Biochemist: The target is a putative Se/S carrier protein-like domain-containing protein from Clostridia.

Its sequence, possibly a single domain: MTILAVFRSRAQCMDYAGRLYKYGVAAQTVSAPKEAHIGCGLCVRFDSAAFVRAQAVLRLGRYSAFKGFYKMEYRNGRPVVAPYSAVYGG

The starting nanobody, numbered sequentially rather than by an antibody scheme: QVQLVESGGGLVQAGGSLRLSCAASGNISGIPVMGWYRQTPGSQRELVATILDFRGSSAGNTNYVDSVKGRFTISGDNAKNTVYLQMSSLKPEDTAVYYCNLMVLAKRPREAYNYWGQGTQVTVSS

Predicted complex (target, then binder):
Amino acid sequence: MTILAVFRSRAQCMDYAGRLYKYGVAAQTVSAPKEAHIGCGLCVRFDSAAFVRAQAVLRLGRYSAFKGFYKMEYRNGRPVVAPYSAVYGG
Amino acid sequence: QVQLVESGGGLVQAGGSLRLSCAASGNISGIPVMGWYRQTPGSQRELVATILDFRGSSAGNTNYVDSVKGRFTISGDNAKNTVYLQMSSLKPEDTAVYYCNLMVLAKRPREAYNYWGQGTQVTVSS
């Protein structure tokens, strides 16, 4: 499952991606999908297996422009995006 | 120096339950990510569950591999520096050596560190 970390600041998005890389999270900066109505800008994309480490990295910096984590799926070749948080207890 | 001590493994029938414990000793100066991994002979270690810190779990602080969601629960006890894995509805495919892992993130990545426990065997019979 693909996770997006969304920021209102390109500089913060790129800084976050760089820190994720330094902590061994395979992550990419990508344009936000139009179907998600997140607006123009960069997101950081990574696999859900890295979600807890990605949250730890978020705490290392001060990311005032961070908007949230989102999950992305493809249905009929089109992206579907929704807010994401880990389910408590499984 | 940090040491990890695992306990709670053993033999259990399918449908049964076990609780694994991982106690961390020593000073932790950073952001801890604790987790449980498992490994069968001839395979790489597989992530099972992770938790952001030693506190009790919350929706944003835990993650699970899909095969254990709804059956396993990771939690922490701040006072004891201990993380637990409550395993329920156990299946024969859950048979593996379970390893506790502690990764501590720091502002300077070279100050980060990664520790593994010795492993504890879990065997689920049909």
């Amino acid at each position: 499952m693909t996770i997006l970390a969304v920021f209102r600041s390109r500089a913060q998005c790129m800084d976050y991606a760089g820190r994720l890389y330094k902590y061994g999270v395979a992550a990419q900066t990508v344009s936000a999908p139009k179907e998600a109505h997140i607006g123009c800008g960069l997101c950081v994309r990574f696999d859900s297996a890295a979600f807890v480490r990605a949250q730890a990295v978020l705490r290392l910096g001060r990311y005032s422009a961070f908007k949230g984590f989102y999950k992305m799926e493809y249905r009929n070749g089109r992206p579907v995006v929704a807010p994401y948080s880990a389910v408590y207890g499984g | 120096q940090v040491q990890l001590v695992e306990s709670g493994g053993g033999l259990v029938q399918a449908g049964g339950s076990l609780r694994l414990s991982c106690a961390a000793s020593g000073n932790i100066s950073g952001i801890p990510v604790m987790g449980w991994y498992r490994q069968t002979p001839g395979s790489q270690r597989e992530l099972v569950a992770t938790i952001l810190d030693f506190r009790g779990s919350s929706a944003g602080n835990t993650n699970y591999v899909d095969s254990v969601k709804g059956r396993f629960t990771i939690s922490g006890d701040n006072a004891k520096n201990t993380v637990y894995l409550q395993m329920s509805s156990l299946k024969p495919e859950d048979t593996a050596v379970y390893y506790c892992n502690l990764m501590v993130l720091a502002k300077r990545p070279r100050e980060a560190y990664n520790y593994w426990g010795q492993g504890t065997q879990v065997t689920v019979s049909s």

Structural biologist: Every structure and binding effect here is computed, and none is measured.

Biochemist: Which direction does binding move with p.Ser58Gly?

Structural biologist: Nowhere; the prediction stays about flat. Neither serine nor glycine at this CDR2 position makes lasting contact with the target, so there seems little to lose. We keep the starting design.

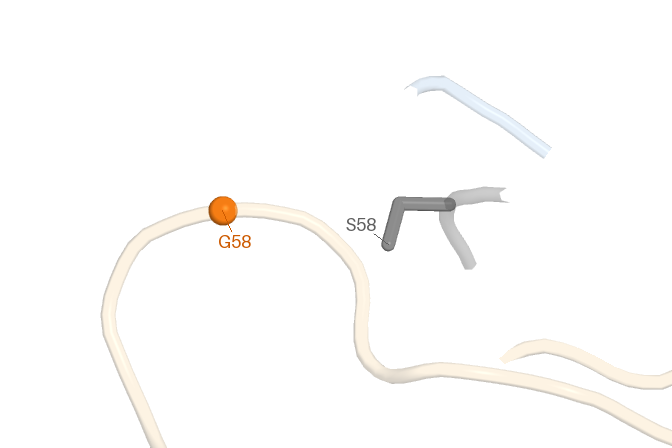
The p.Ser58Gly site, with old side chains gray, new ones orange and target residues blue in these close-ups, though none of the target is near enough to draw here. Each close-up shows one of several predicted models, with close polar atoms joined by dashes; the text goes by what most predictions agree on, which may be fewer bonds.

Biochemist: Can you tell me whether p.Thr50Leu + p.Ser57Asn improves or worsens binding?

Structural biologist: Neither; it looks neutral in the model. In CDR2, Leu50 rests against target Val52 as threonine does, and position 57 stays off the interface. Binder Leu52 and Asn63 pick up contacts without a net benefit, so the starting design remains the current lead.

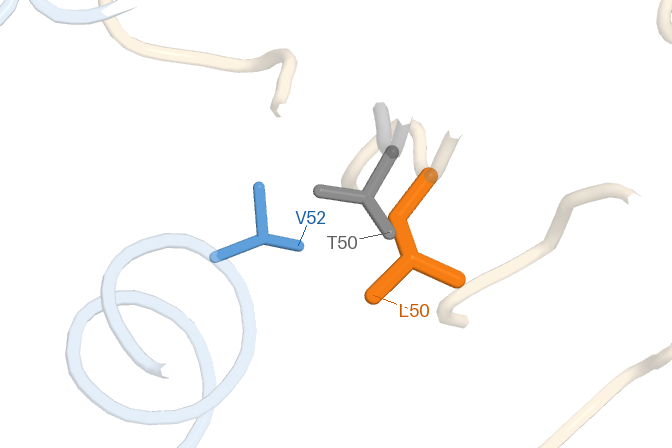
The p.Thr50Leu substitution beside target Val52.

Biochemist: So if I introduce p.Leu105Ile + p.Arg108Ile, does binding go down?

Structural biologist: Yes, it's predicted to drop, and the mutant has no reliable placement. In CDR3, Leu105 sits against target Tyr23, Ala56, Val57 and Leu60, while Arg108 only grazes Tyr23. Isoleucine's shape may suit that hydrophobic patch poorly, but either substitution could be responsible.

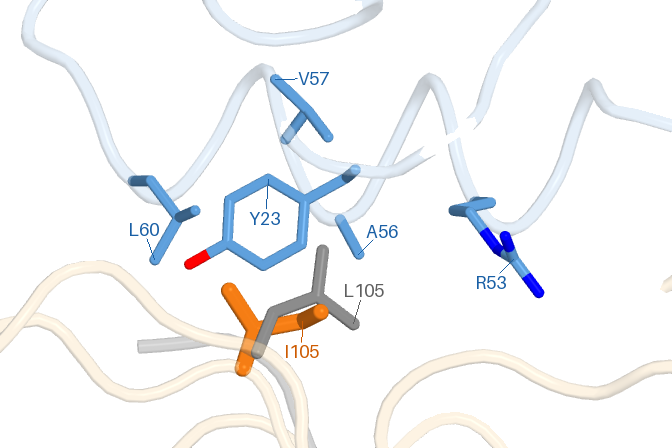
The p.Leu105Ile substitution, overlaid on the earlier pose near target Tyr23, Ala56, Val57 and Leu60.

Biochemist: Does p.Asp53Gly + p.Arg110Lys make this a better binder?

Structural biologist: Yes, by prediction, and it becomes the current lead. Gly53 in CDR2 gives up aspartate's salt bridge to target Arg59, and binder Arg55 now lies near that same positive charge. Position 110 in CDR3 makes no stable contact before or after. These contacts don't explain the gain.

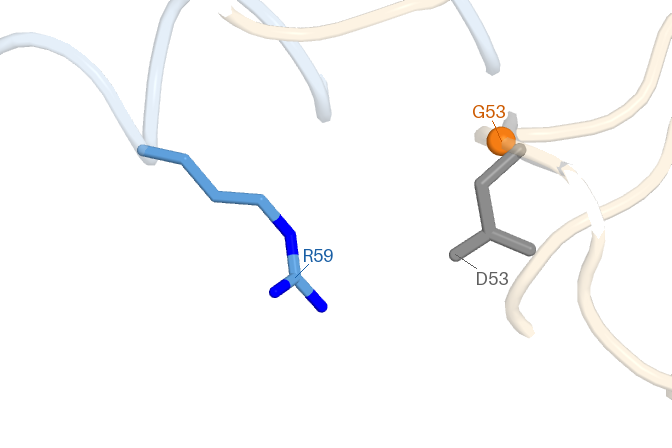
The p.Asp53Gly substitution beside target Arg59.

Biochemist: Could p.Met103Trp + p.Lys107Arg give the binder a tighter hold?

Structural biologist: No, a far looser one is predicted. In CDR3, Trp103 touches target Tyr23 and Arg53, as methionine does. Lys107 only skims target Arg19 and Leu60, whereas Arg107 forms a backbone hydrogen bond with Arg19. Binder Val33 gains target Arg53, but binder Leu52 loses Ala56. I can't apportion blame from this mutant alone.

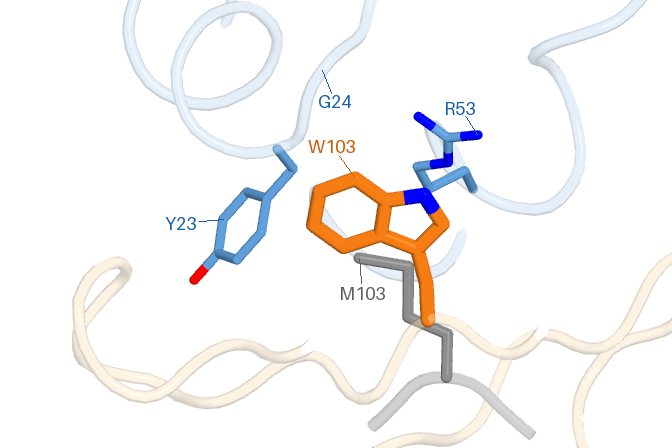
The p.Met103Trp substitution with target Tyr23, Gly24 and Arg53.

Biochemist: Which way does binding move with p.Met103Trp + p.Pro109Ala?

Structural biologist: Upward, in the model, making this the current lead. Trp103 keeps target Tyr23 and Arg53 and also reaches Val25. Binder Tyr37 and Asn101 now hydrogen-bond to Arg53, and Val33 leans against it. In CDR3, Ala109 only brushes target Lys22 and Tyr23, where proline fits closely. The broad indole plausibly covers more surface, though the credit belongs to the pair. Tryptophan's partner evidently matters, which casts suspicion on Arg107 in the previous mutant.

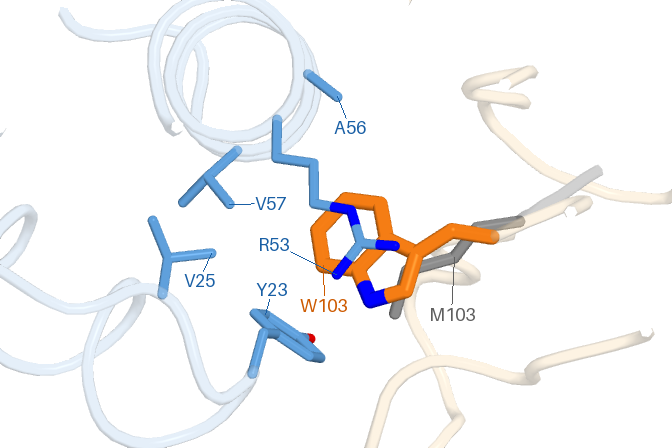
The p.Met103Trp substitution among target Tyr23, Val25 and Arg53.

Biochemist: Does p.Thr50Ile + p.Lys107Pro improve or worsen binding?

Structural biologist: It worsens predicted binding. Ile50 still meets target Val52, and Pro107, like lysine in the current lead, meets Leu60. However, binder Val33 loses Val52. Isoleucine might crowd it away, or proline might constrain CDR3 unhelpfully.

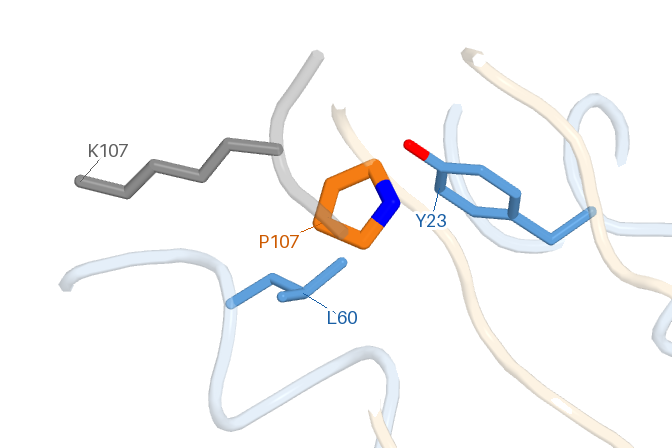
The p.Lys107Pro substitution near target Tyr23 and Leu60.

Biochemist: If I introduce p.Leu52Thr + p.Leu105Phe, does binding go down?

Structural biologist: Yes, it's expected to fall sharply, with no dependable binding mode. Binder Leu52 in CDR2 normally covers target Val52, Ala56 and Arg59, and Leu105 occupies the patch around Tyr23. Threonine offers less hydrophobic surface and phenylalanine needs more room; either could spoil the fit.

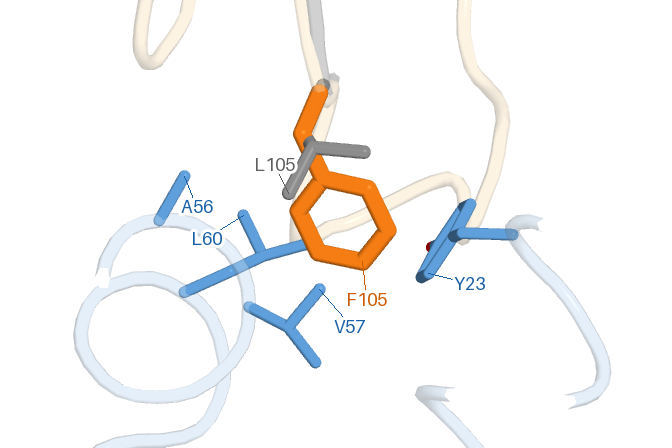
The p.Leu105Phe substitution, overlaid on the earlier pose near target Tyr23, Ala56, Val57 and Leu60.

Biochemist: Does p.Leu105Val make it a better binder?

Structural biologist: Yes, the prediction improves, and this becomes the current lead. Valine keeps target Tyr23, Ala56 and Leu60 while letting go of Val57. With Trp103 nearby, a smaller hydrophobic side chain may seat more comfortably. That fits the poorer isoleucine and phenylalanine mutants, although both carry another substitution.

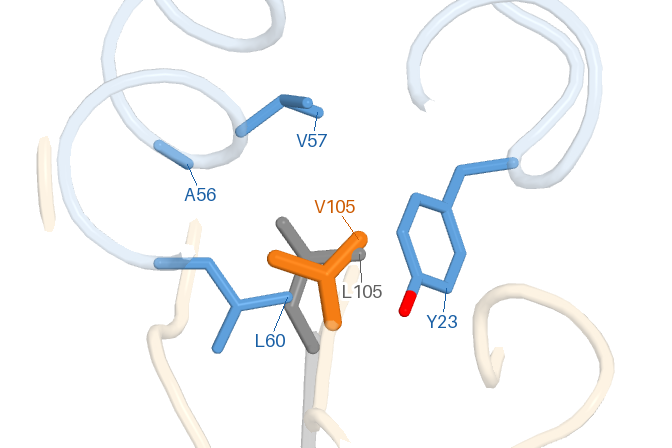
The p.Leu105Val substitution among target Tyr23, Ala56, Val57 and Leu60.

Biochemist: Could p.Trp103Tyr + p.Lys107Leu tighten the hold?

Structural biologist: No, the computed hold is much looser, and the placement is uncertain. Tyrosine may not replace the indole across target Tyr23, Val25 and Arg53. Leucine removes a positive charge near target Arg62, which sounds helpful, but it may not mimic lysine's contact with Leu60. The effects can't be separated.

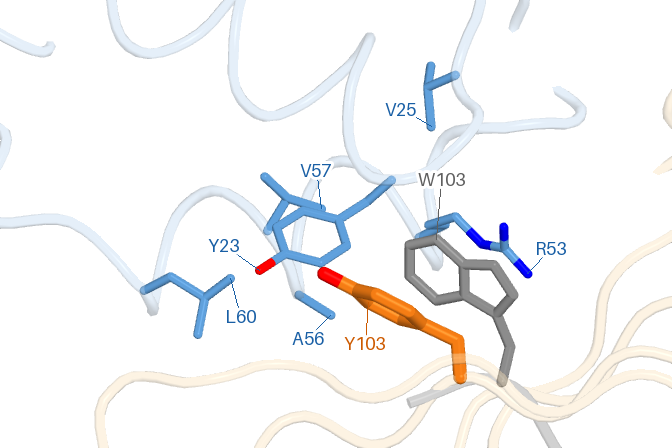
The p.Trp103Tyr substitution near target Tyr23, Val25 and Arg53.

Biochemist: Which direction does binding take with p.Lys110Arg?

Structural biologist: Steeply downward, the model says. Lys110 just grazes target Lys22, whereas arginine lies near target Arg62, and binder Lys107 loses Leu60. Charge repulsion may disturb the loop. This reversion suggests that lysine contributes to the earlier gain with Gly53, though the background now differs.

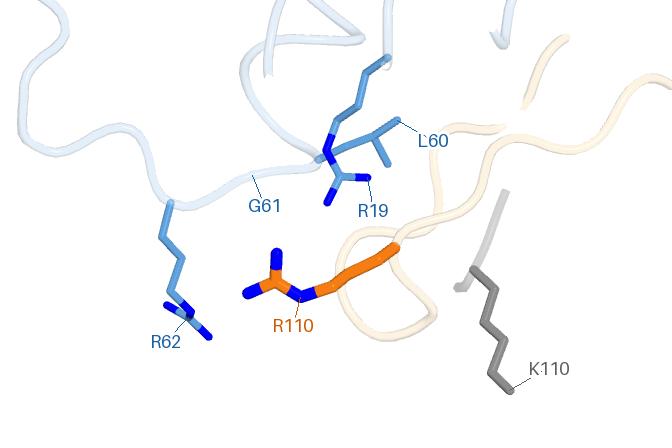
The p.Lys110Arg substitution near target Arg19, Leu60 and Arg62, with the old binder overlaid on the new pose.

Biochemist: Can you tell me whether p.Leu52Phe helps or hurts?

Structural biologist: It hurts predicted binding badly, leaving no trustworthy pose. Leucine lies along the target helix at Val52, Ala56 and Arg59. A rigid aromatic ring is probably too bulky there, so being hydrophobic seems insufficient without the matching shape.

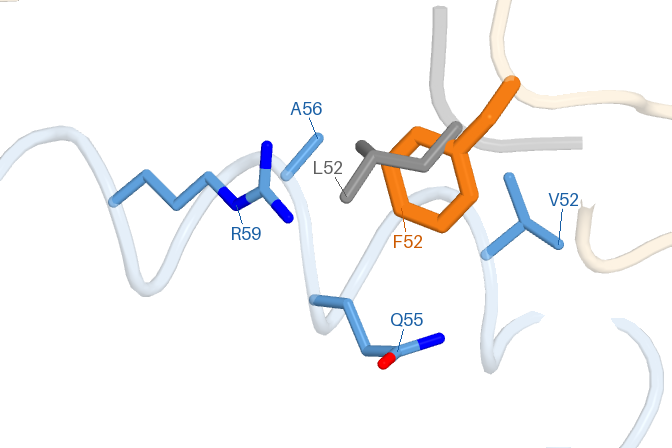
The p.Leu52Phe substitution near target Val52, Gln55, Ala56 and Arg59.

Biochemist: So with p.Val33Thr + p.Arg55Tyr, does binding go down?

Structural biologist: Yes, a large drop is predicted, and the mutant can't be placed with confidence. Val33 in CDR1 contacts target Val52 and Arg53, so threonine could put a hydroxyl into nonpolar packing. Tyr55 removes a like charge near target Arg59, but any relief is evidently insufficient. Either substitution might do the damage.

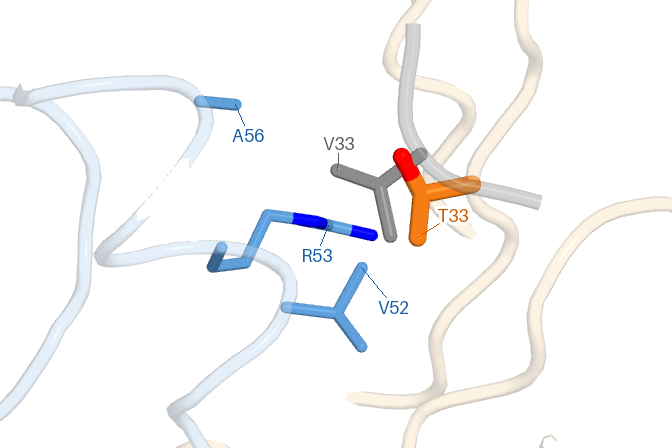
The p.Val33Thr substitution near target Val52, Arg53 and Ala56.

Biochemist: Does p.Ala59Leu make the nanobody a better binder?

Structural biologist: No, it's computed to be about the same. Both side chains at this CDR2 position make only glancing contact with target Phe51, so the extra bulk apparently finds nothing to fill. The current lead stays.

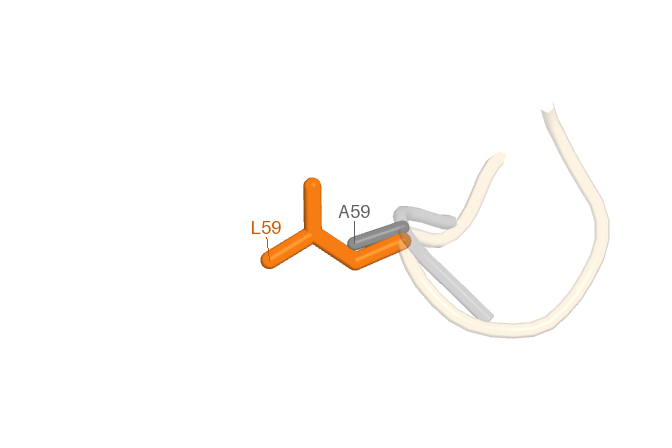
The p.Ala59Leu site, with no target residue near enough to draw.

Biochemist: Could p.Trp103Gly give it a tighter hold?

Structural biologist: No, a far looser hold is expected, with no convincing pose. Glycine removes the whole side chain that spans target Tyr23, Val25 and Arg53, presumably leaving a gap in the interface.

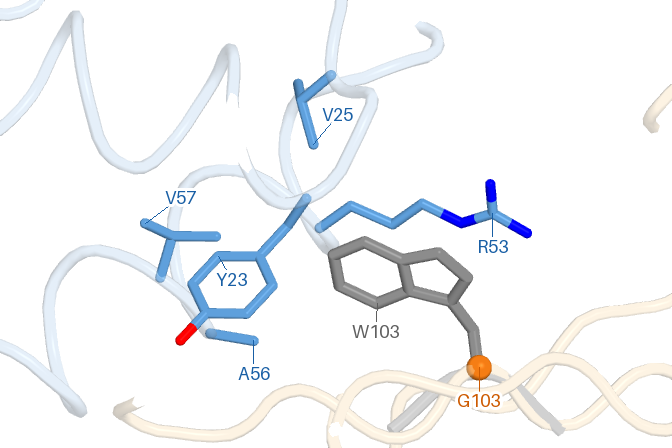
The p.Trp103Gly substitution, overlaid on the earlier pose near target Tyr23, Val25 and Arg53.

Biochemist: Where does binding move with p.Trp103Leu?

Structural biologist: Far downward, by prediction. Leucine keeps target Tyr23 and Arg53 but misses Val25, and the nanobody shifts. It gains contacts around target Ala49 and Ala50, while Ile31 in CDR1 loses Ala56 and Leu60, and Thr50 loses Val52. The large ring seems to hold this lead in register.

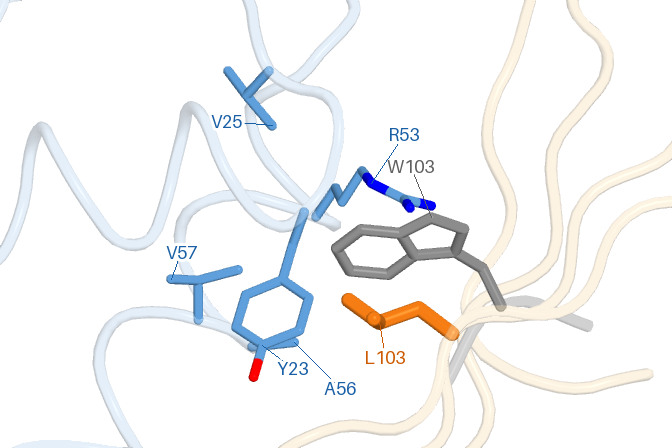
The p.Trp103Leu substitution among target Tyr23, Val25 and Arg53.

Biochemist: Does p.Trp103Met + p.Asn114Thr improve or worsen binding?

Structural biologist: It worsens it greatly in the model. Methionine touches target Tyr23, Arg53 and Val57 but not Val25. In CDR3, Thr114 meets Tyr23, whereas asparagine only skims Arg53. The nanobody slides again, pulling Ile31 off target Ala56, Arg59 and Leu60. The resemblance to the leucine mutant points to losing tryptophan, but earlier leads tolerate methionine, so Thr114 or the changed background may matter.

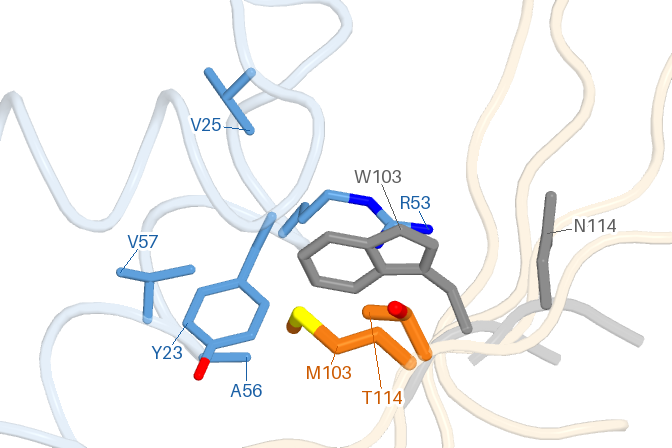
The p.Trp103Met + p.Asn114Thr mutant near target Tyr23, Val25 and Arg53.

Biochemist: And if I introduce p.Ala112Ser, does binding go down?

Structural biologist: Yes, predicted binding drops. This CDR3 residue still lies against target Tyr23, but neighboring contacts rearrange. Despite some gains, binder Tyr37 loses its hydrogen bond to Arg53, Ala109 its backbone bond to Lys22, and Lys107 its contact with Leu60. A hydroxyl may suit this spot less than a plain methyl.

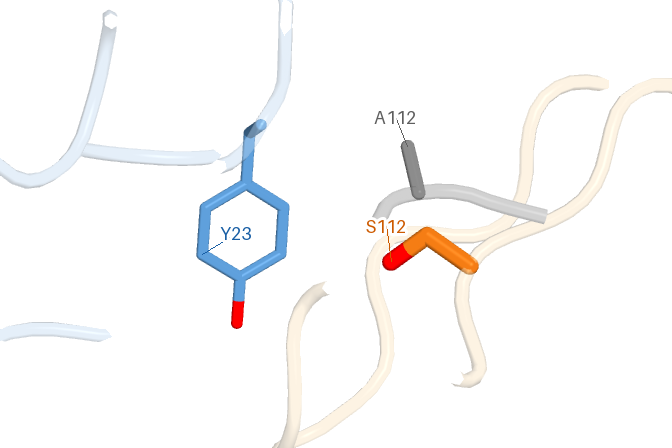
The p.Ala112Ser substitution beside target Tyr23.

Biochemist: Which design comes out best overall?

Structural biologist: The one carrying p.Asp53Gly + p.Met103Trp + p.Leu105Val + p.Pro109Ala + p.Arg110Lys. It has a confidently modelled interface and is predicted to bind far better than the start.

Its sequence: QVQLVESGGGLVQAGGSLRLSCAASGNISGIPVMGWYRQTPGSQRELVATILGFRGSSAGNTNYVDSVKGRFTISGDNAKNTVYLQMSSLKPEDTAVYYCNLWVVAKRAKEAYNYWGQGTQVTVSS

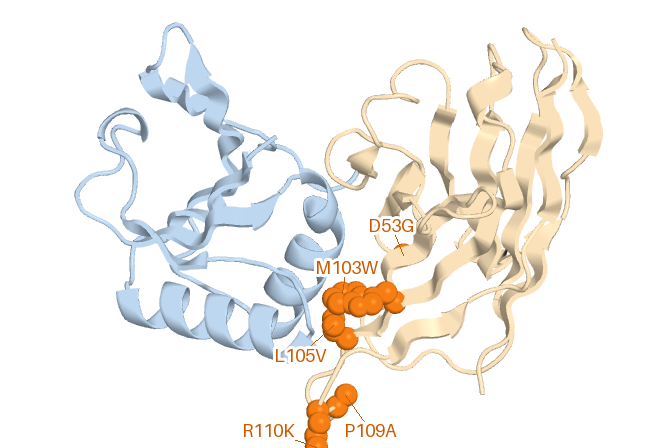
The final complex, with the target pale blue, the binder pale orange and the substituted side chains as orange spheres.

Biochemist: What does this target want from a binder?

Structural biologist: The predictions favor closely fitted hydrophobic side chains over Tyr23 and the target helix running from Ser48 to Leu60. In CDR3, that means a broad tryptophan at 103, a compact valine at 105 and alanine at 112. Binder Ile31, Val33, Thr50 and Leu52 cover the helix, with leucine preferred to an aromatic ring at 52.

Polar contacts surround that core. Binder Tyr37 and Asn101 hydrogen-bond to target Arg53, while backbone-mediated bonds link binder Gly60, Asn63, Ala106 and Ala109 to target Gln55, Ser48, Tyr23 and Lys22, respectively. The salt bridge to target Arg59 appears dispensable, and binder positions 57 to 59 tolerate the substitutions tried.

The predictions argue against shrinking Trp103, adding a hydroxyl at 112, or placing arginine at 110 near target Arg62. They also favor keeping Lys107, though less certainly, because its replacements all come paired with other substitutions.